Reshaping a nanobody against an archaeal helix-turn-helix protein

The target is a helix-turn-helix transcriptional regulator from a Candidatus Bathyarchaeota archaeon, possibly just one domain of it: MEENLKKEIVQHITKNLLDIQILRIINKQPTWGYQIKKQIEAMSGLKIRHGALYPLLQKLENKGLITSQKQQQGKRTRKMYTLTEKEKNT

The starting binder is a nanobody of 116 residues: QVQLQESGGGLVQAGGSLRLSCVASGRDFSDDYMVWFRQAPGKERKFVAAIFETEPDYAESVKGRFTISRDNAKNTVHLQMNSLKPEDTAVYYCHSIDPDTEEQYWGKGTQVTVSS

Here is the predicted structure of the unmutated complex.
Amino acid sequence: MEENLKKEIVQHITKNLLDIQILRIINKQPTWGYQIKKQIEAMSGLKIRHGALYPLLQKLENKGLITSQKQQQGKRTRKMYTLTEKEKNT
Amino acid sequence: QVQLQESGGGLVQAGGSLRLSCVASGRDFSDDYMVWFRQAPGKERKFVAAIFETEPDYAESVKGRFTISRDNAKNTVHLQMNSLKPEDTAVYYCHSIDPDTEEQYWGKGTQVTVSS
Repeated sequence: MEENLKKEIVQHITKNLLDIQILRIINKQPTWGYQIKKQIEAMSGLKIRHGALYPLLQKLENKGLITSQKQQQGKRTRKMYTLTEKEKNT
Repeated sequence: QVQLQESGGGLVQAGGSLRLSCVASGRDFSDDYMVWFRQAPGKERKFVAAIFETEPDYAESVKGRFTISRDNAKNTVHLQMNSLKPEDTAVYYCHSIDPDTEEQYWGKGTQVTVSS
């Protein structure tokens, strides 16, 4: 019972802070969706479904807080996210 | 040209089983997220199960009844559906996401109908 409550509290905090966590990760350096997922899962201990992350990235981009561009990263082409000028001052 | 093709749907009695397959073509999909969604009439498309590499993920409503698997040599993903219920009736869609480019594809869907 206490362990289930602790898990629910962590899930609630993670969901309410997910936007902030995404923006903090991208602010440190340009990155791509899969890496954002892995970093958040490492920080929270919770798995994030692609159905939760990718629509949120789309939403943040539609709001003008992040932007994306395909870039060559070694042998891979990746959709790289960066903060917009609007968000960089936050 | 990239295509996803679902098969294995049909009519089954409650408590029965079906095995869905999704064959991908046009490139190698071994590194993609492979996902099953379903859509009941008049409702939104909903997540059922996903697999990336060897790690599956399931909606709570199907845990313990459905099993997702992939065969990278055949570029195929399967959904084994056991203990089917009438509420599992839907069109089931195969979906892929490239984790690097976020390129996405949808299949045309396969109908699953579970009668009581």

The site combines helices bearing the target's Tyr34, Lys37, His50 and Tyr54, a loop with Lys47 and Arg49, and strands carrying Lys70, Arg76 through Lys79, and Tyr81. It is rich in positive charges and aromatic rings, and the nanobody meets it with all three CDR loops and some framework. Numbering runs sequentially along each chain, with no antibody scheme.

Every structure and every reported change in binding is a computational estimate, not a measurement. Each mutant is built from and compared with the reference, the best design up to that point. Mutations are always in the binder.

Would ordering p.Tyr33Asn + p.Asp100Tyr give me a better binder? Tyr33, in CDR1, rests against the target's Lys37. Asp100, in CDR3, forms salt bridges with the target's Arg76 and Arg78 and a backbone hydrogen bond with Lys79.

Prediction: no, a worse binder, with no reliably modelled complex. Losing an acid beside two arginines is a plausible cost, but the mutations cannot be judged separately.

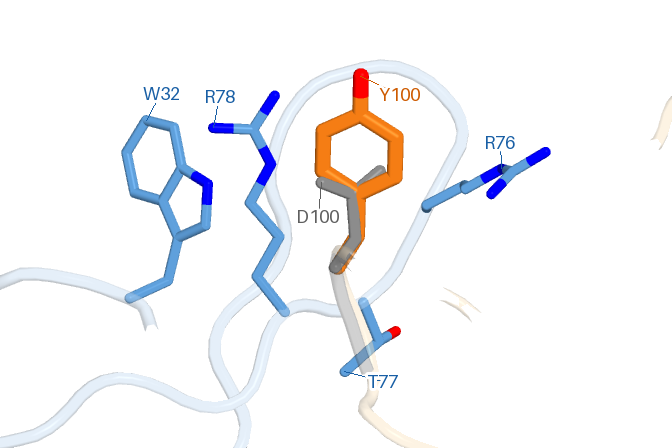
The binder's p.Asp100Tyr near target Trp32, Arg76, Thr77 and Arg78, with the old side chain gray, the new one orange and target residues blue. The close-ups each come from a single predicted structure, whose polar contacts are dashed; the text follows the consensus of the predictions, so the two can differ.

Is p.Tyr33Glu alone a gain, a loss or a wash? It replaces the ring lying against the target's Lys37 with a flexible acid.

Prediction: a gain. Glu33 lies along the target's Arg49 and His50, hydrogen bonding to the His50 side chain and the backbone of His50 and Gly51. A carboxylate probably suits these exposed backbone groups and their positive surroundings. Other contacts shift, with the binder's Tyr58 losing its bond to Arg49 and Ile97 reaching target Tyr54. This mutant becomes the reference.

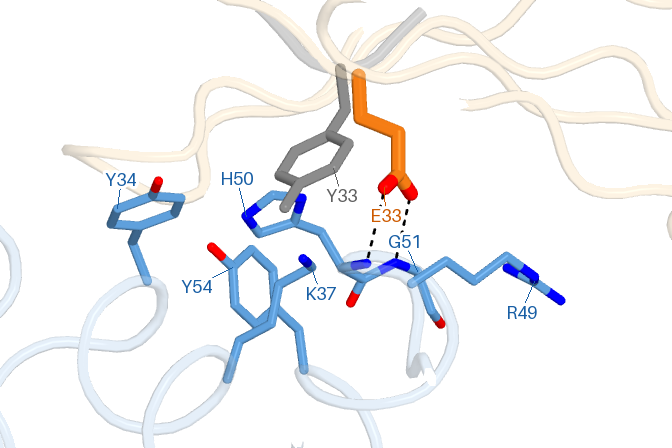
The binder's p.Tyr33Glu among target Tyr34, Lys37, Arg49, His50, Gly51 and Tyr54.

Does p.Phe52Trp + p.Pro99Thr outperform the reference? Phe52, in CDR2, touches the target's Tyr34 and His50. Pro99, in CDR3, also touches His50, and its backbone hydrogen bonds to target Tyr54.

Prediction: no, it underperforms badly, and no dependable arrangement emerges. The larger ring may crowd the helices, or losing proline may loosen CDR3; either or both could be responsible.

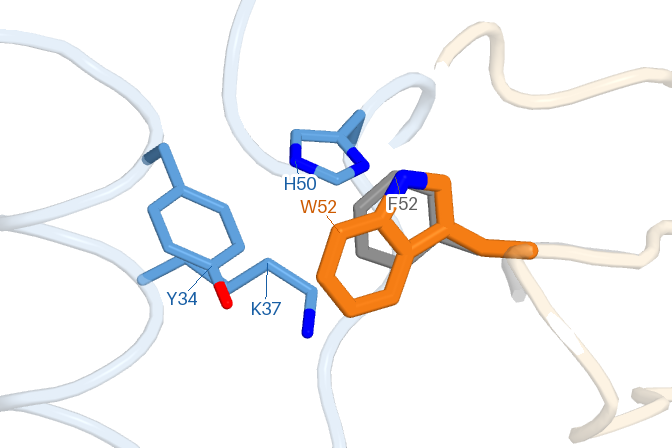
The binder's p.Phe52Trp, laid onto the reference's binding position, with target Tyr34, Lys37 and His50.

Does p.Glu102Gly help or harm binding? Glu102, in CDR3, touches the target's Tyr54, forms a salt bridge with Lys79 and hydrogen bonds to Tyr81.

Prediction: it harms it greatly, leaving the binder's placement uncertain. Glycine removes the entire side chain and adds flexibility, which likely deprives CDR3 of an anchor.

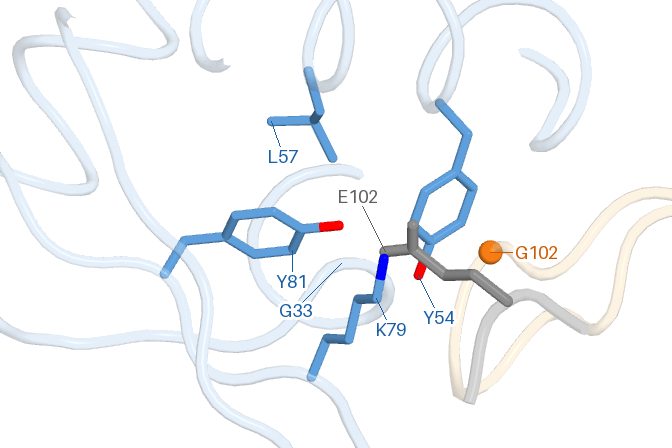
The binder's p.Glu102Gly beside target Gly33, Tyr54, Leu57, Lys79 and Tyr81.

How should we label p.Glu102Tyr: gain, loss or neutral? The same glutamate, with its links to target Tyr54, Lys79 and Tyr81, now gives way to an aromatic ring.

Prediction: a large gain. Tyr102 nestles against the target's Gly33, His50, Tyr54 and Leu57 and hydrogen bonds to His50, while Glu33 gives up its bond to that side chain. The binder's Pro99 also gains a backbone hydrogen bond with target Tyr34. Filling this partly hydrophobic space between helices seems worth more than the lost salt bridge. The reference now carries Glu33 and Tyr102.

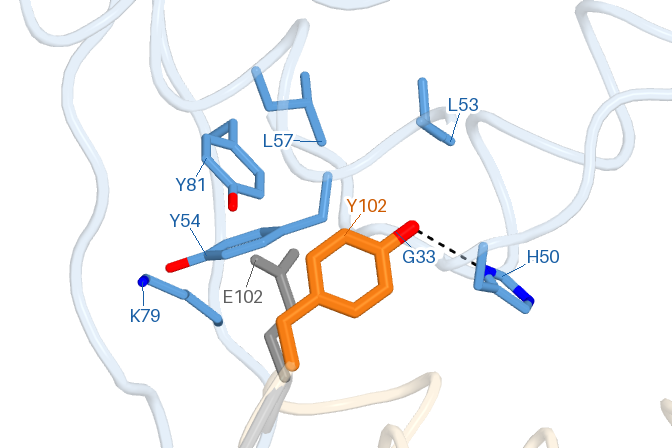
The binder's p.Glu102Tyr with target Gly33, His50, Leu53, Tyr54, Leu57, Lys79 and Tyr81.

Would p.Phe52Ile + p.Glu53Ile be a better binder to order? In CDR2, Phe52 now contacts the target's Tyr34, Lys37 and His50, and Glu53 forms a salt bridge with Lys38.

Prediction: no, a much worse one. Ile52 touches Arg49 instead, and Ile53 finds no lasting partner. The binder's Glu33 gains a salt bridge to Arg49, but that apparently cannot offset losing both a broad ring and a charge pair.

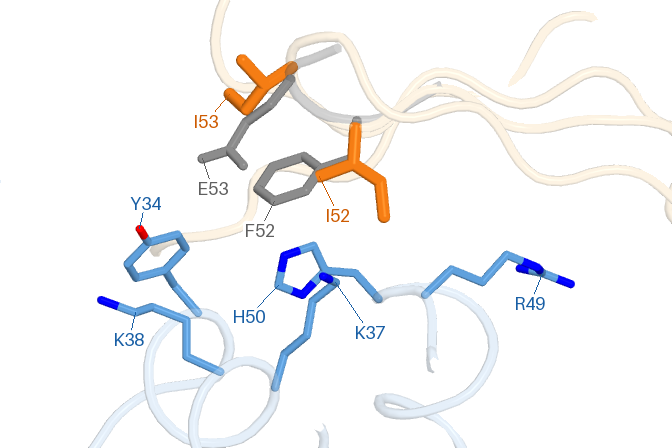
The binder's p.Phe52Ile + p.Glu53Ile facing target Tyr34, Lys37, Lys38, Arg49 and His50.

A quick check on p.Pro99Phe: gain, loss or wash? Pro99 sits against the target's Tyr34 and His50, with a backbone-to-backbone hydrogen bond to Tyr34.

Prediction: a large loss. Phe99 touches both residues and adds target Trp32, but the backbone bond disappears. Its CDR3 neighbours suffer too: Asp100 loses a hydrogen bond to Trp32, and Thr101 leaves target Thr77. Proline's compact, rigid ring probably holds the loop in a shape that fits.

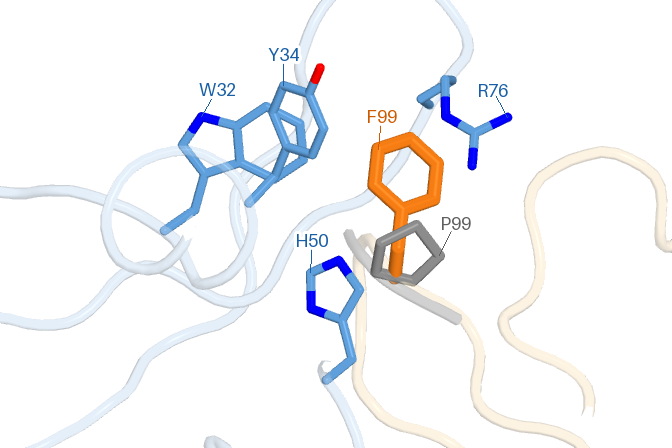
The binder's p.Pro99Phe near target Trp32, Tyr34, His50 and Arg76.

Does p.Ile97Tyr bind better than the reference? Ile97, early in CDR3, leans on the target's His50.

Prediction: no, it does far worse, and the complex cannot be modelled with confidence. The space beside His50 may be too tight for so large a ring.

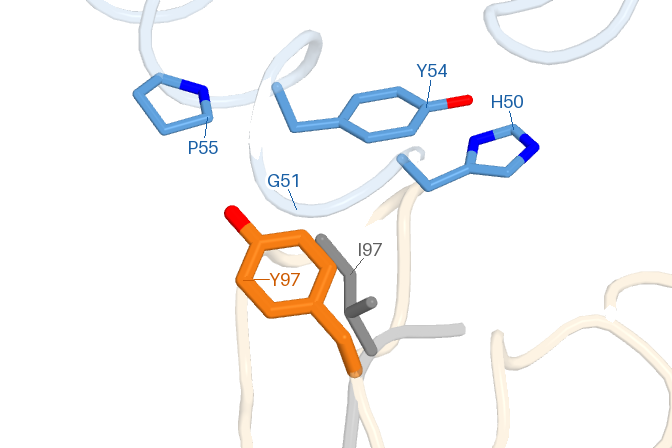
The binder's p.Ile97Tyr beside target His50, Gly51, Tyr54 and Pro55.

Put plainly, does p.Ile97Thr help or harm? The residue against target His50 keeps its branching near the backbone but becomes smaller and more polar.

Prediction: it harms binding considerably. Thr97 still touches His50, but the binder's Pro99 loses its contact and backbone bond with Tyr34, and Asp100 its bond to Trp32. Isoleucine's hydrophobic bulk may help position the rest of the loop.

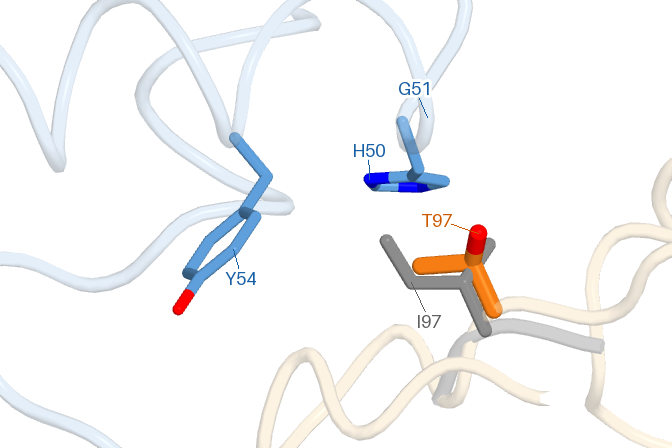
The binder's p.Ile97Thr with target His50, Gly51 and Tyr54.

Is p.Glu53Thr + p.Ile97Leu a gain, a loss or neutral? Glu53 pairs with the target's Lys38, and Ile97 contacts His50.

Prediction: a large loss. Thr53 makes no consistent contact. Leu97 stays against His50, yet CDR3 sheds the same links to target Tyr34 and Trp32 as with Thr97. That hints that isoleucine's exact shape matters, although the missing salt bridge could also explain the drop.

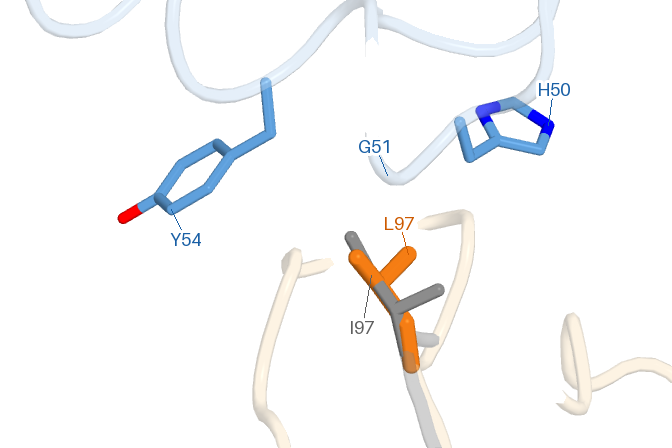
The binder's p.Ile97Leu with target His50, Gly51 and Tyr54.

Would ordering p.Ile97Asn improve on what I have? It puts a polar amide where isoleucine meets the target's His50.

Prediction: no, it gives a far worse binder. Asn97 only grazes His50 and Gly51, and the binder's Glu55 loses its salt bridge to target Lys47. Taken together, the substitutions here suggest a need for a snug, nonpolar side chain.

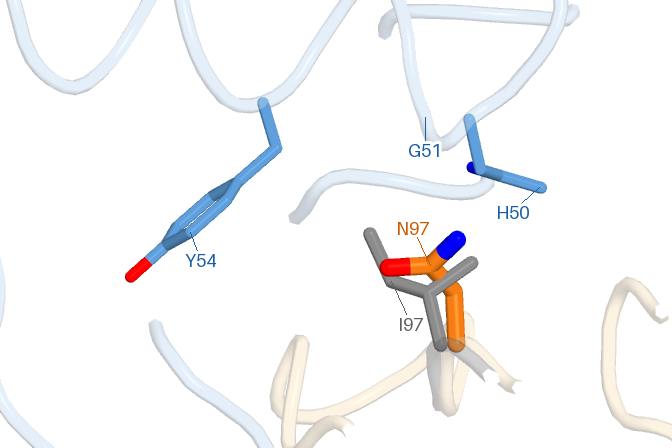
The binder's p.Ile97Asn next to target His50, Gly51 and Tyr54.

Gain, loss or wash for p.Tyr102Ile? Tyr102 contacts the target's Gly33, His50, Tyr54 and Leu57 and hydrogen bonds to His50.

Prediction: a large loss, with no trustworthy model of the complex. Hydrophobicity alone appears insufficient. Both glutamate and tyrosine offer reach and a polar tip, which isoleucine lacks.

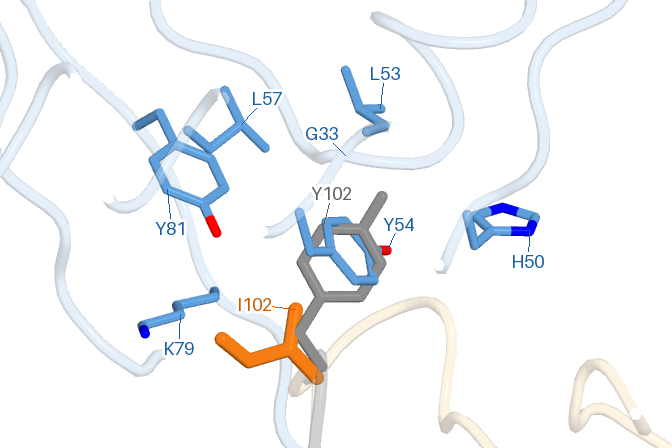
The binder's p.Tyr102Ile among target Gly33, His50, Leu53, Tyr54, Leu57, Lys79 and Tyr81.

Does p.Glu33Pro beat the reference? Glu33 lies along the target's Arg49 and His50 and hydrogen bonds to the backbone of His50 and Gly51.

Prediction: no, it falls far behind, and where it would sit is unclear. Proline's side chain cannot make those bonds, and its constrained backbone may distort CDR1.

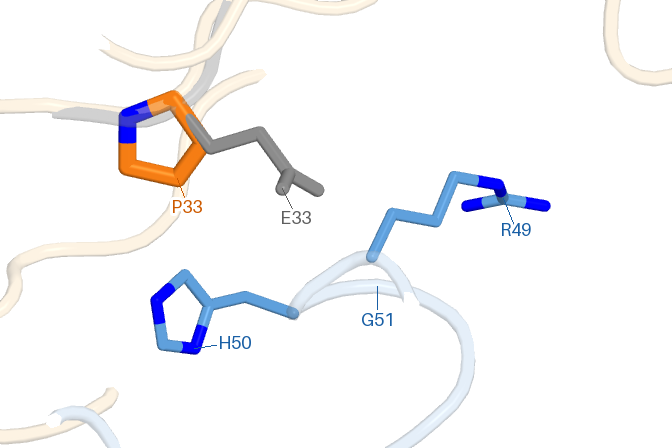
The binder's p.Glu33Pro, laid onto the reference's binding position, with target Arg49, His50 and Gly51.

Does p.Pro99Ser + p.Asp100Glu help or hurt? Pro99 touches the target's Tyr34 and His50 and bonds to the Tyr34 backbone. Asp100 contacts Arg78, forms a salt bridge with Arg76, and hydrogen bonds to Trp32 and the Lys79 backbone.

Prediction: it hurts. Both backbone bonds survive, and Glu100 forms salt bridges with Arg76 and Arg78. However, Ser99 no longer nestles against Tyr34, and Glu100 loses Trp32. Close fit may matter more here than extra charge pairing, though neither mutation is isolated.

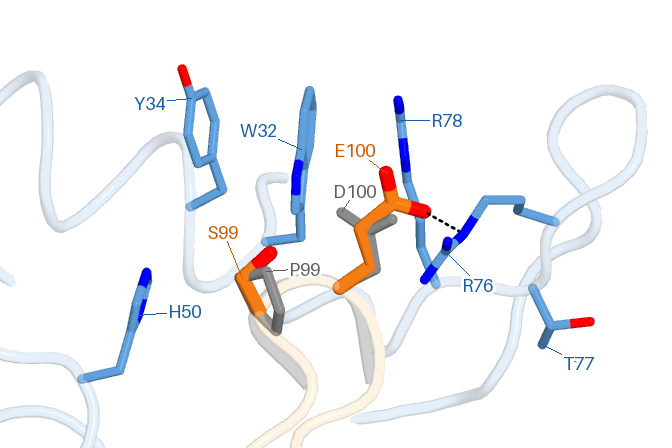
The binder's p.Pro99Ser + p.Asp100Glu with target Trp32, Tyr34, His50, Arg76, Thr77 and Arg78.

Which label fits p.Tyr102Val: gain, loss or neutral? A small branched side chain replaces the ring that meets target Gly33, His50, Tyr54 and Leu57.

Prediction: a large loss, again without a convincing bound structure. Like glycine and isoleucine, valine probably cannot span this space, and its side chain offers no hydrogen bond.

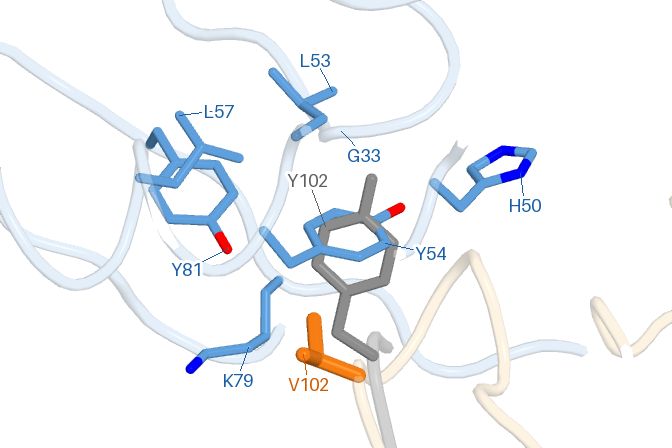
The binder's p.Tyr102Val among target Gly33, His50, Leu53, Tyr54, Leu57, Lys79 and Tyr81.

Would ordering p.Val35Gln + p.Glu103Asp get me a better binder? Val35, in CDR1, has no stable contact in the reference. Glu103, in CDR3, forms a salt bridge with the target's Lys70.

Prediction: yes, a better binder. Gln35 hydrogen bonds to target Arg49, and the shorter Asp103 keeps the bridge to Lys70. The binder's Ile97 regains contact with Tyr54, while Asp100 lies less closely against Trp32. The new hydrogen bond is a plausible contributor, but the credit belongs to the pair, and both are kept.

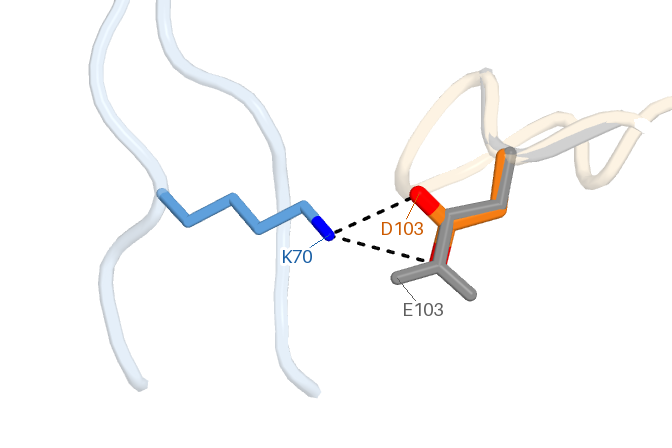
The binder's p.Glu103Asp opposite target Lys70.

The best design overall is p.Tyr33Glu + p.Val35Gln + p.Glu102Tyr + p.Glu103Asp. It is predicted to bind far better than the starting nanobody, with a confidently modelled interface: QVQLQESGGGLVQAGGSLRLSCVASGRDFSDDEMQWFRQAPGKERKFVAAIFETEPDYAESVKGRFTISRDNAKNTVHLQMNSLKPEDTAVYYCHSIDPDTYDQYWGKGTQVTVSS

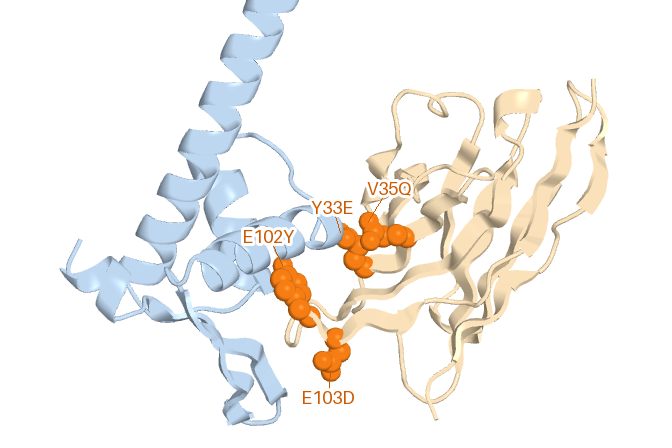
The whole final complex, with the target pale blue, the binder pale orange and side chains that differ from the start shown as orange spheres.

What does this target want? The predictions favor a close fit around its His50 and Tyr54. On the binder, that means tyrosine at 102 to reach between the helices, isoleucine at 97 for snug nonpolar contact, proline at 99 to shape CDR3, and glutamate at 33 to bond with the backbone of target His50 and Gly51. Phe52 also looks worth keeping, though it changes only in double mutants.

Around that core, the modelled interface sets the binder's acids against the target's positive charges: Glu55 with Lys47, Asp57 with Arg49, Asp100 with Arg76 and Arg78, and Asp103 with Lys70. The binder's Gln35 adds a polar partner for Arg49. The predictions argue against glycine or short branched residues at 102, bulky or polar ones at 97, phenylalanine at 99 and proline at 33. Removing the acid at 53 or 100 also accompanies predicted losses, always alongside another mutation. Still, a salt bridge can be worth trading, as at 102, for a side chain that fits the target better.